# A nanobody against an S4 domain protein

The target is an S4 domain protein from Eubacteriales.

Target sequence: MKEVKRVFIDTDFIKLDNLLKLGGIVQTGGQAKVMIQNGEVTLNGYTCEMRNKKIKNGDKVETPNHIIEVYYK

Starting nanobody, numbered sequentially along its chain: EVQLVESGGGLVQPGGSLRLSCAASGYTYSIDEVGWYRQAPGKGREFVAAITSGGKTYYADSVKGRFTISRDNSKNTVYLQMNSLRAEDTAVYYCAADTYGDDSDDYWGQGTQVTVSS

This is the structural model for those sequences.
Amino acid sequence: MKEVKRVFIDTDFIKLDNLLKLGGIVQTGGQAKVMIQNGEVTLNGYTCEMRNKKIKNGDKVETPNHIIEVYYK
Amino acid sequence: EVQLVESGGGLVQPGGSLRLSCAASGYTYSIDEVGWYRQAPGKGREFVAAITSGGKTYYADSVKGRFTISRDNSKNTVYLQMNSLRAEDTAVYYCAADTYGDDSDDYWGQGTQVTVSS
């Protein structure tokens, strides 16, 4: 069972690579880049390979070991 | 805007050492992080090590204690010292740079082959 992480943003969006860092999935932007570009990340059920994809309130991002739910503060 | 060139790869016996270099040119003041990544045939790219502009370093668990990333700012060069090399370290090694504020830019080198074989 994947761990669910809830991430709260105070902006209109967060970029996918920054979301993975903020959520503690990876430590650096380069680590996020590799995970994303390897096709290991889905956005709302669809594979997303765009590290700069804008993630907004209500989006659900899934990685191999985590589910990230994004909420506006 | 940023160009990266890797060098230092080659053939080495198990237990041996190599030092990889990543020379940066162009608008190098924009660089926030330089990292080393590797790719074996038929596999995805794997994170190896990174150094930030502030000097903080990060390593994959598989290389901790064996590999050291460092930077020489006077030469705009990042190094990866690889010790105690194993067959499973065989891969093409790439350096890549992330830049400040310009979130759409990915800069990669051409890659340098490291082969660990008897």

All structures and binding changes described here are computed predictions, not measurements.

## CDR3 and its neighbouring loops

The first mutant changes the binder's Tyr100 to Leu, in CDR3. The starting design serves as the template, and since it cannot be placed reliably on the target, the tyrosine has no known partner. The swap is predicted to be harmless, with no real gain. The mutant's position is just as uncertain, and the template stays.

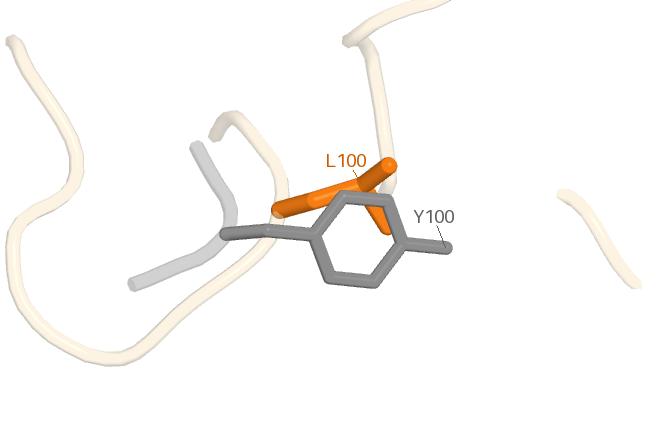
Binder Tyr100 to Leu, with the old side chain gray and the new one orange; target residues, blue in these close-ups, are too distant to be drawn here. The close-ups each come from a single predicted structure, whose polar contacts are dashed; only those that persist from model to model count as bonds in the text.

Three CDR3 swaps come together: Asp98 to Ser, Ser104 to Leu and Asp106 to Glu. None of the old residues has an assignable contact. Predicted affinity decreases. The set removes a negative charge and adds a hydrophobic side chain, but without a dependable complex neither can be blamed.

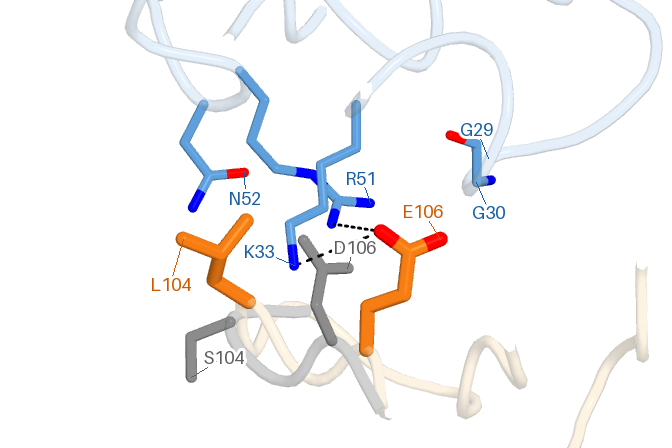
Asp106 to Glu and Ser104 to Leu in overlaid designs, with target Gly29, Gly30, Lys33, Arg51 and Asn52.

Another mutant combines the binder's Val34 to Met in CDR1 with Asp98 to Leu and Asp102 to Glu in CDR3, again at positions without known partners. This is predicted to impair binding. No clear docking emerges, so a hydrophobic residue at 98 is not enough in this company.

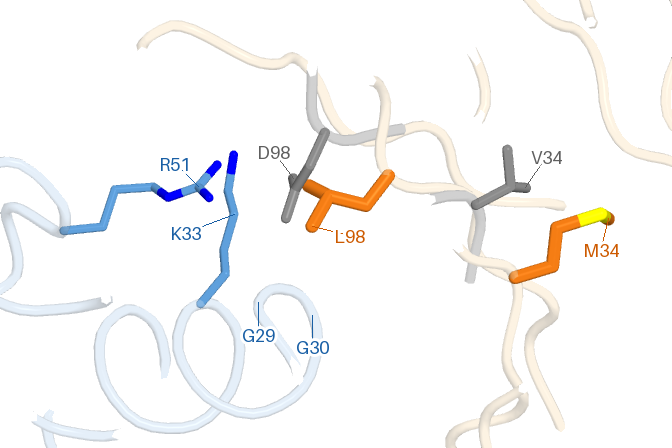
Binder Asp98 to Leu and Val34 to Met, with target Gly29, Gly30, Lys33 and Arg51.

In CDR2, a single swap takes Tyr58 to Thr, replacing a ring whose contacts are undefined. Predicted affinity is lower. The complex remains uncertain, though the small, branched threonine may offer less packing surface than a ring does.

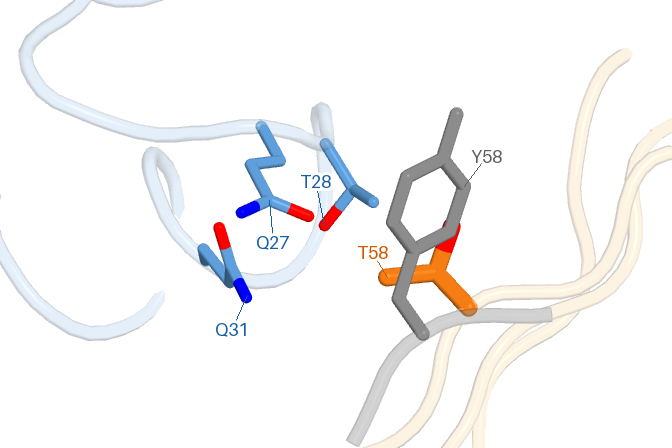
Binder Tyr58 to Thr, with target Gln27, Thr28 and Gln31.

The binder's Glu33 to Lys reverses a charge in CDR1, alongside Asp98 to Glu and Asp106 to Phe. What the three acids touch is unknown. The combination is predicted to be harmful, and there are no trustworthy contacts to explain why.

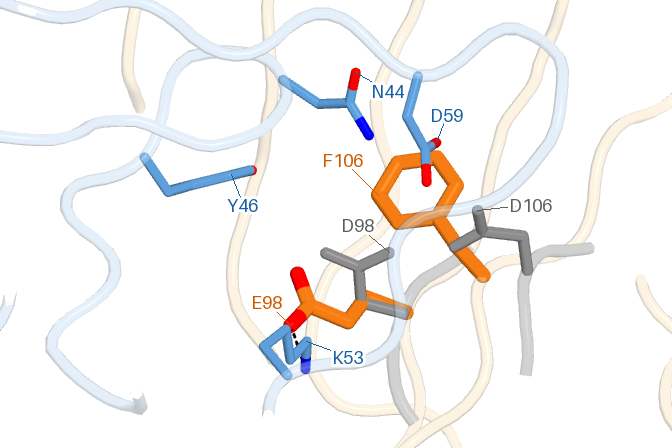
Asp106 to Phe and Asp98 to Glu in overlaid designs, with target Asn44, Tyr46, Lys53 and Asp59.

## The binder at positions 33 and 58

The binder's Glu33 to Asp is joined by Ala96 to Ile and Ser104 to Asn, all still without defined partners. Predicted affinity falls. The mutant finds no convincing position, and the three effects cannot be separated.

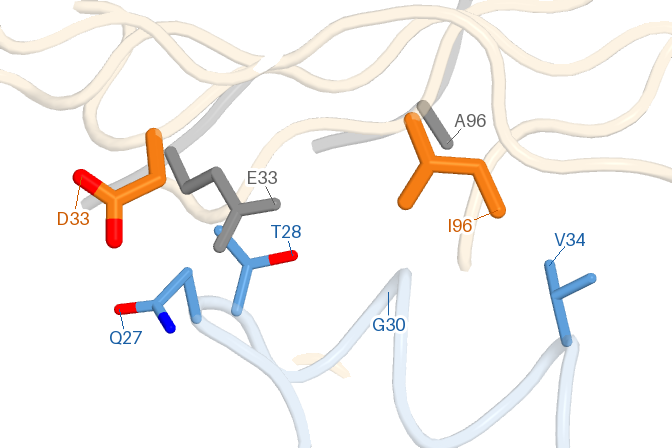
Binder Glu33 to Asp and Ala96 to Ile in overlaid designs, with target Gln27, Thr28, Gly30 and Val34.

Glu33 to Asp then appears alone, shortening this unplaced binder side chain by one methylene. It is predicted to impair binding. No contacts can be read, but because the charge is preserved, reach is a plausible cause.

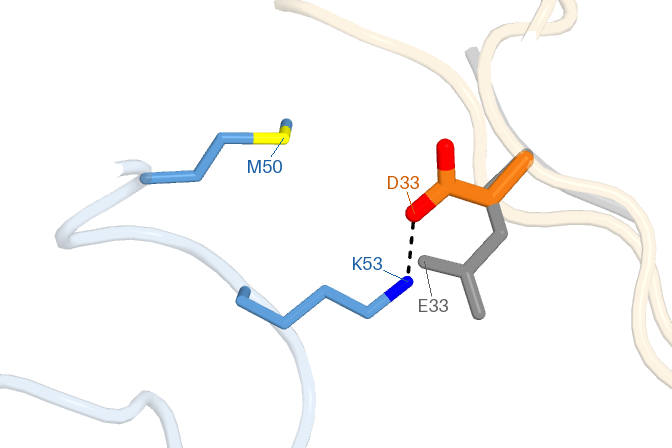
Binder Glu33 to Asp in overlaid designs, with target Met50 and Lys53.

The next mutant carries Tyr58 to Phe, Ala97 to Tyr and Asp103 to Ser, at binder positions with no established contacts. Predicted affinity is essentially unchanged, docking stays uncertain, and the template is retained. The hydroxyl at 58 may be dispensable while a ring remains, although the other swaps could mask a loss.

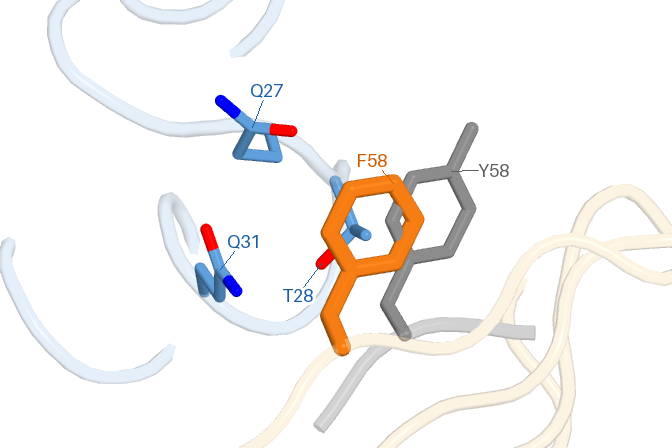
Binder Tyr58 to Phe, with target Gln27, Thr28 and Gln31.

Glu33 to Asp returns with Tyr58 to His and Asp98 to Pro, the old binder residues still having no known partners. The set is predicted to be harmful and yields no reliable complex. Since Asp33 alone is unfavorable, this says little about the histidine or the proline.

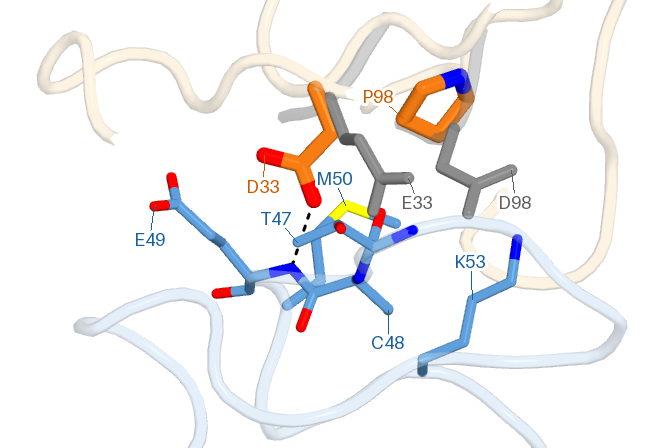
Binder Glu33 to Asp and Asp98 to Pro in overlaid designs, with target Thr47, Glu49, Met50 and Lys53.

## Along CDR3

Tyr59 to Asn in CDR2 accompanies Ser104 to Asp and Asp105 to Lys in CDR3. None of the replaced residues has a defined contact. Predicted affinity increases, and this mutant becomes the template.

The binder now takes up a credible position. Its Asn59 grazes target Gln27. Its Asp104 lies against target Arg51 and forms a backbone hydrogen bond with target Gln37, while Lys105 forms one with target Lys33. Moving the negative charge from 105 to 104 may suit this basic patch, but no swap can be credited individually.

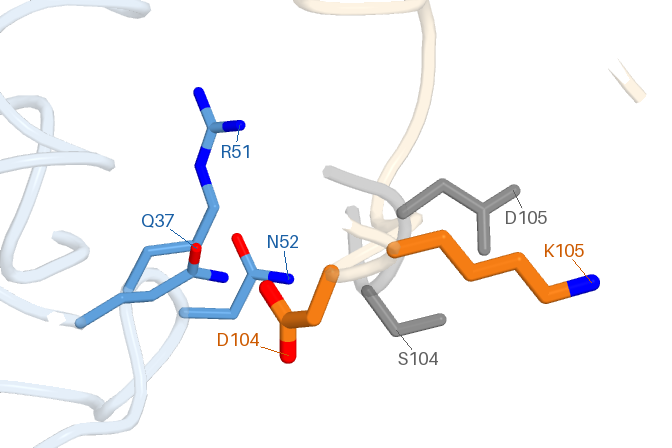
Binder Ser104 to Asp and Asp105 to Lys in overlaid designs, with target Gln37, Arg51 and Asn52.

Asp98 to Phe is made alone. In the template, this binder aspartate rests on target Gly30, hydrogen bonds to its backbone, and forms salt bridges with target Lys33 and Arg51. The swap is predicted to improve binding and is carried forward.

Phe98 packs against target Gly30, Lys33 and Val34. Glycine leaves the helix surface open, and valine and the hydrocarbon stem of lysine provide nonpolar neighbours, so a broad ring probably fits better than a carboxylate. The basic residues still have acidic partners, notably the binder's Asp104.

The surroundings adjust too. Binder Tyr37 gains a hydrogen bond to the target's Gly30 backbone, binder Arg45 gains a backbone hydrogen bond with target Asn38, and Tyr100 settles on target Gly29. The backbone bonds from Asp104 to target Gln37 and from Lys105 to target Lys33 are lost.

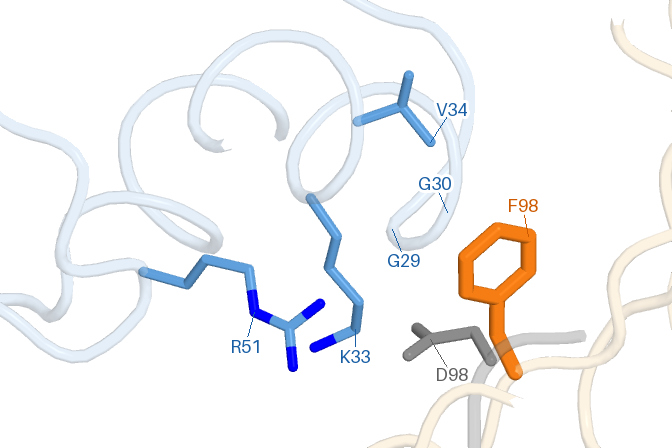
Binder Asp98 to Phe, with target Gly29, Gly30, Lys33, Val34 and Arg51.

The following mutant changes Tyr58 to Leu, Phe98 to Val and Gly101 to Phe. In the template, Tyr58 lies on target Gln27 and Thr28, Phe98 covers the helix, and Gly101 only brushes target Lys15. Predicted affinity drops steeply, and the binder can no longer be placed with confidence. Loss of either ring could be responsible, as could bulk at a glycine that may let the loop turn.

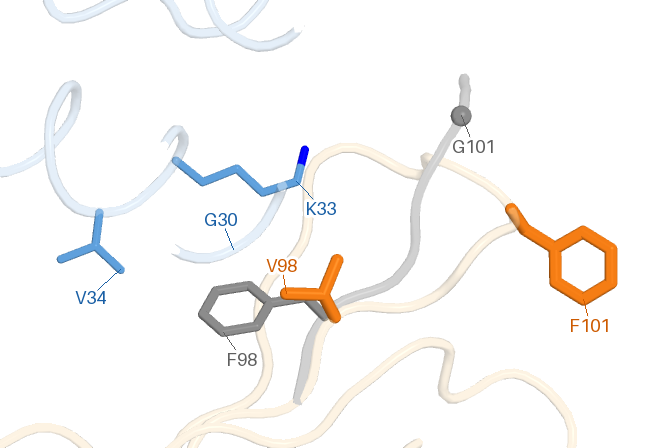
Phe98 to Val and Gly101 to Phe, laid onto the template's pose, with target Gly30, Lys33 and Val34.

Asp106 to Ser removes a binder acid that forms a salt bridge with target Arg51. The swap is predicted to be harmless but no real help, so the template keeps its aspartate.

Ser106 hydrogen bonds to target Lys33. Backbone hydrogen bonds form between binder Asn59 and target Gln27 and between binder Lys105 and target Lys33, while those recently gained by binder Tyr37 and Arg45 disappear. The exchanges appear to balance, suggesting that this salt bridge is dispensable.

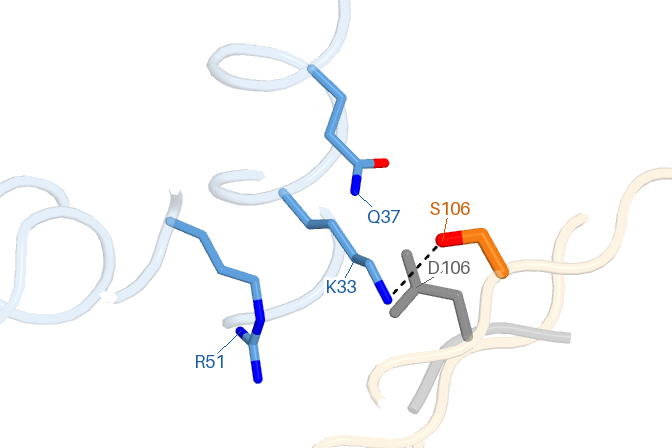
Binder Asp106 to Ser, with target Lys33, Gln37 and Arg51.

The binder's Glu33 to Leu is combined with Phe98 to Asn and Asp104 to Gln. Glu33 packs on target Thr28 and hydrogen bonds to it and to the Gly30 backbone, and Phe98 sits on the helix. Asp104 forms salt bridges with target Lys33 and Arg51 and a backbone hydrogen bond with the latter, though it also lies near the like-charged target Asp17.

Predicted affinity is far lower, and no dependable complex remains. Leucine cannot supply the side-chain hydrogen bonds, asparagine lacks the ring, and glutamine lacks the charge. Any of these losses could contribute.

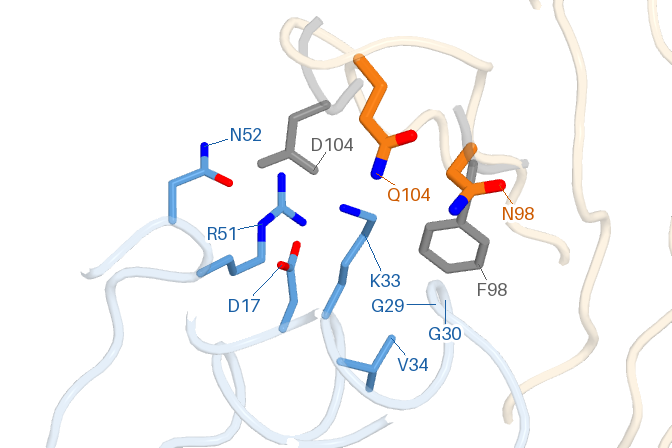
Asp104 to Gln and Phe98 to Asn, laid onto the template's pose, with target Asp17, Gly30, Lys33, Val34 and Arg51.

## Around the target's Thr28 and Arg51

Three familiar swaps are combined: Tyr58 to His, Tyr100 to Leu and Asp106 to Ser. The old binder residues respectively pack on target Gln27 and Thr28, rest on target Gly29, and pair with target Arg51. The set is predicted to be helpful and becomes the new template.

His58 keeps the tyrosine's packing partners. Leu100 still covers target Gly29 and adds a backbone hydrogen bond with target Arg51. Ser106 bonds to target Lys33, with the same gains and losses elsewhere as when it is introduced alone.

Leucine may let the loop approach Arg51 more closely. However, Leu100 and Ser106 are each neutral alone, the former in the starting design, and His58 is never isolated. The gain belongs to the combination.

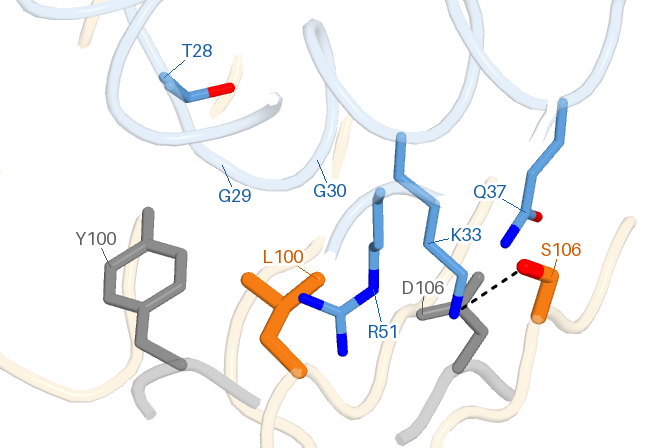
Binder Tyr100 to Leu and Asp106 to Ser, with target Thr28, Gly29, Gly30, Lys33, Gln37 and Arg51.

Ala50 to Tyr enlarges a CDR2 residue that makes only glancing contact with target Thr28. The swap is predicted to be very harmful, and the binder loses its defined position. A light contact need not mean spare room: the ring probably crowds the target loop or neighbouring binder side chains.

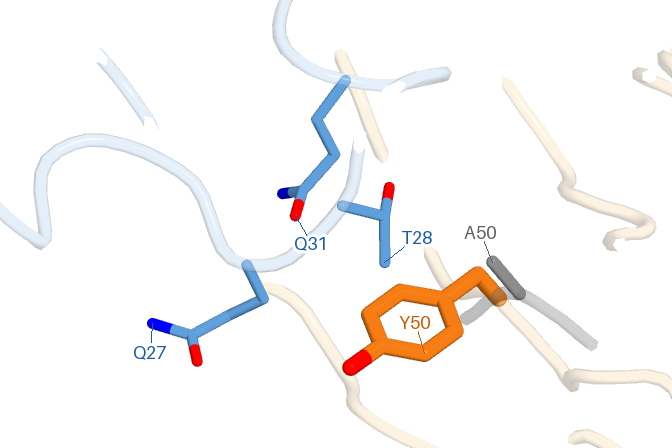
Binder Ala50 to Tyr, with target Gln27, Thr28 and Gln31.

Asp104 to Glu lengthens the binder acid that forms salt bridges with target Lys33 and Arg51. Predicted affinity decreases sharply.

Glu104 packs on Arg51 and keeps that salt bridge, and it hydrogen bonds to target Asn52. With Lys33, however, it has only a backbone hydrogen bond. Binder Phe98 also loses its packing on that lysine, and binder Thr99 loses its backbone bond to it. The extra methylene seems to disturb the whole arrangement around Lys33, so the same charge at a different reach is a poor substitute.

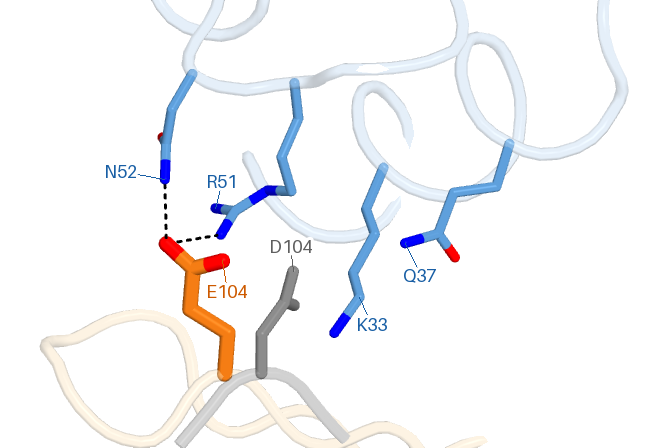
Binder Asp104 to Glu, with target Lys33, Gln37, Arg51 and Asn52.

A further mutant takes the binder's Glu33 to Asn, Gly101 to Gln and Asp104 to Thr. Glu33 bonds to target Thr28 and Gly30, Gly101 has a backbone hydrogen bond with target Arg51, and Asp104 pairs with target Lys33 and Arg51. The set is predicted to impair binding severely, and docking becomes uncertain. Shorter reach at 33, a stiffer backbone at 101 and lost charge at 104 are all plausible causes.

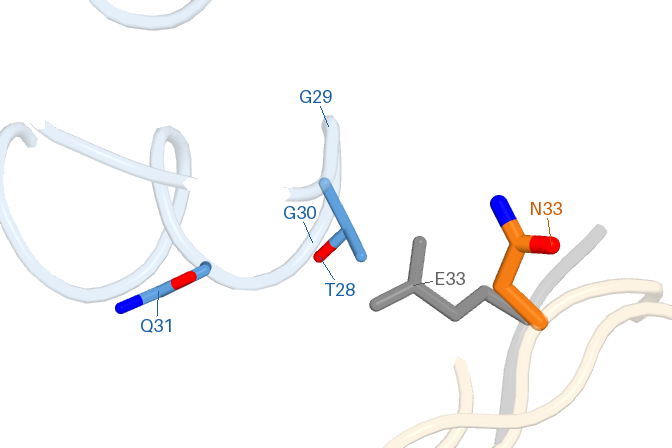
Binder Glu33 to Asn, laid onto the template's pose, with target Thr28, Gly29, Gly30 and Gln31.

## The interface as a whole

The best design is the template carrying Tyr58 to His, Tyr59 to Asn, Asp98 to Phe, Tyr100 to Leu, Ser104 to Asp, Asp105 to Lys and Asp106 to Ser. Its predicted affinity is far higher than that of the starting nanobody, although the modelled interface is only moderately certain.

Final sequence: EVQLVESGGGLVQPGGSLRLSCAASGYTYSIDEVGWYRQAPGKGREFVAAITSGGKTHNADSVKGRFTISRDNSKNTVYLQMNSLRAEDTAVYYCAAFTLGDDDKSYWGQGTQVTVSS

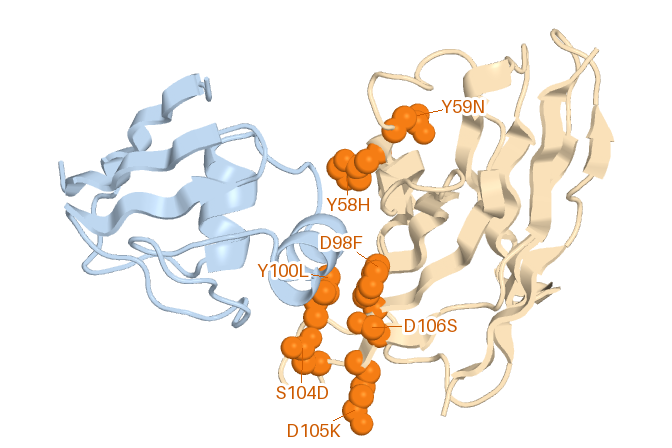
The whole final complex, with the target pale blue, the binder pale orange and the side chains that differ from the start as orange spheres.

On the target's helix at Gly30, Lys33 and Val34, the predictions favor an aromatic ring from binder position 98. The binder's framework extends this packing, with Tyr37 and Trp108 on target Val34 and Phe47 on target Gln31.

For the target's Lys33 and Arg51, they favor a short acid at binder position 104. Backbone hydrogen bonds from binder residues 99, 100, 101 and 105 surround it, and a neutral serine suffices at 106.

Along the target's Gln27 to Gly30, they favor glutamate at binder position 33, a small residue at 50 and probably a ring at 58. Binder Asn59 adds a backbone bond to Gln27, and Leu100 covers Gly29.

The clearest changes to avoid, by these predictions, are lengthening the binder's Asp104, shortening its Glu33, putting a large ring at 50 and reducing 58 to threonine. Replacing Phe98 or Gly101 also looks risky, though that evidence comes only from combined swaps.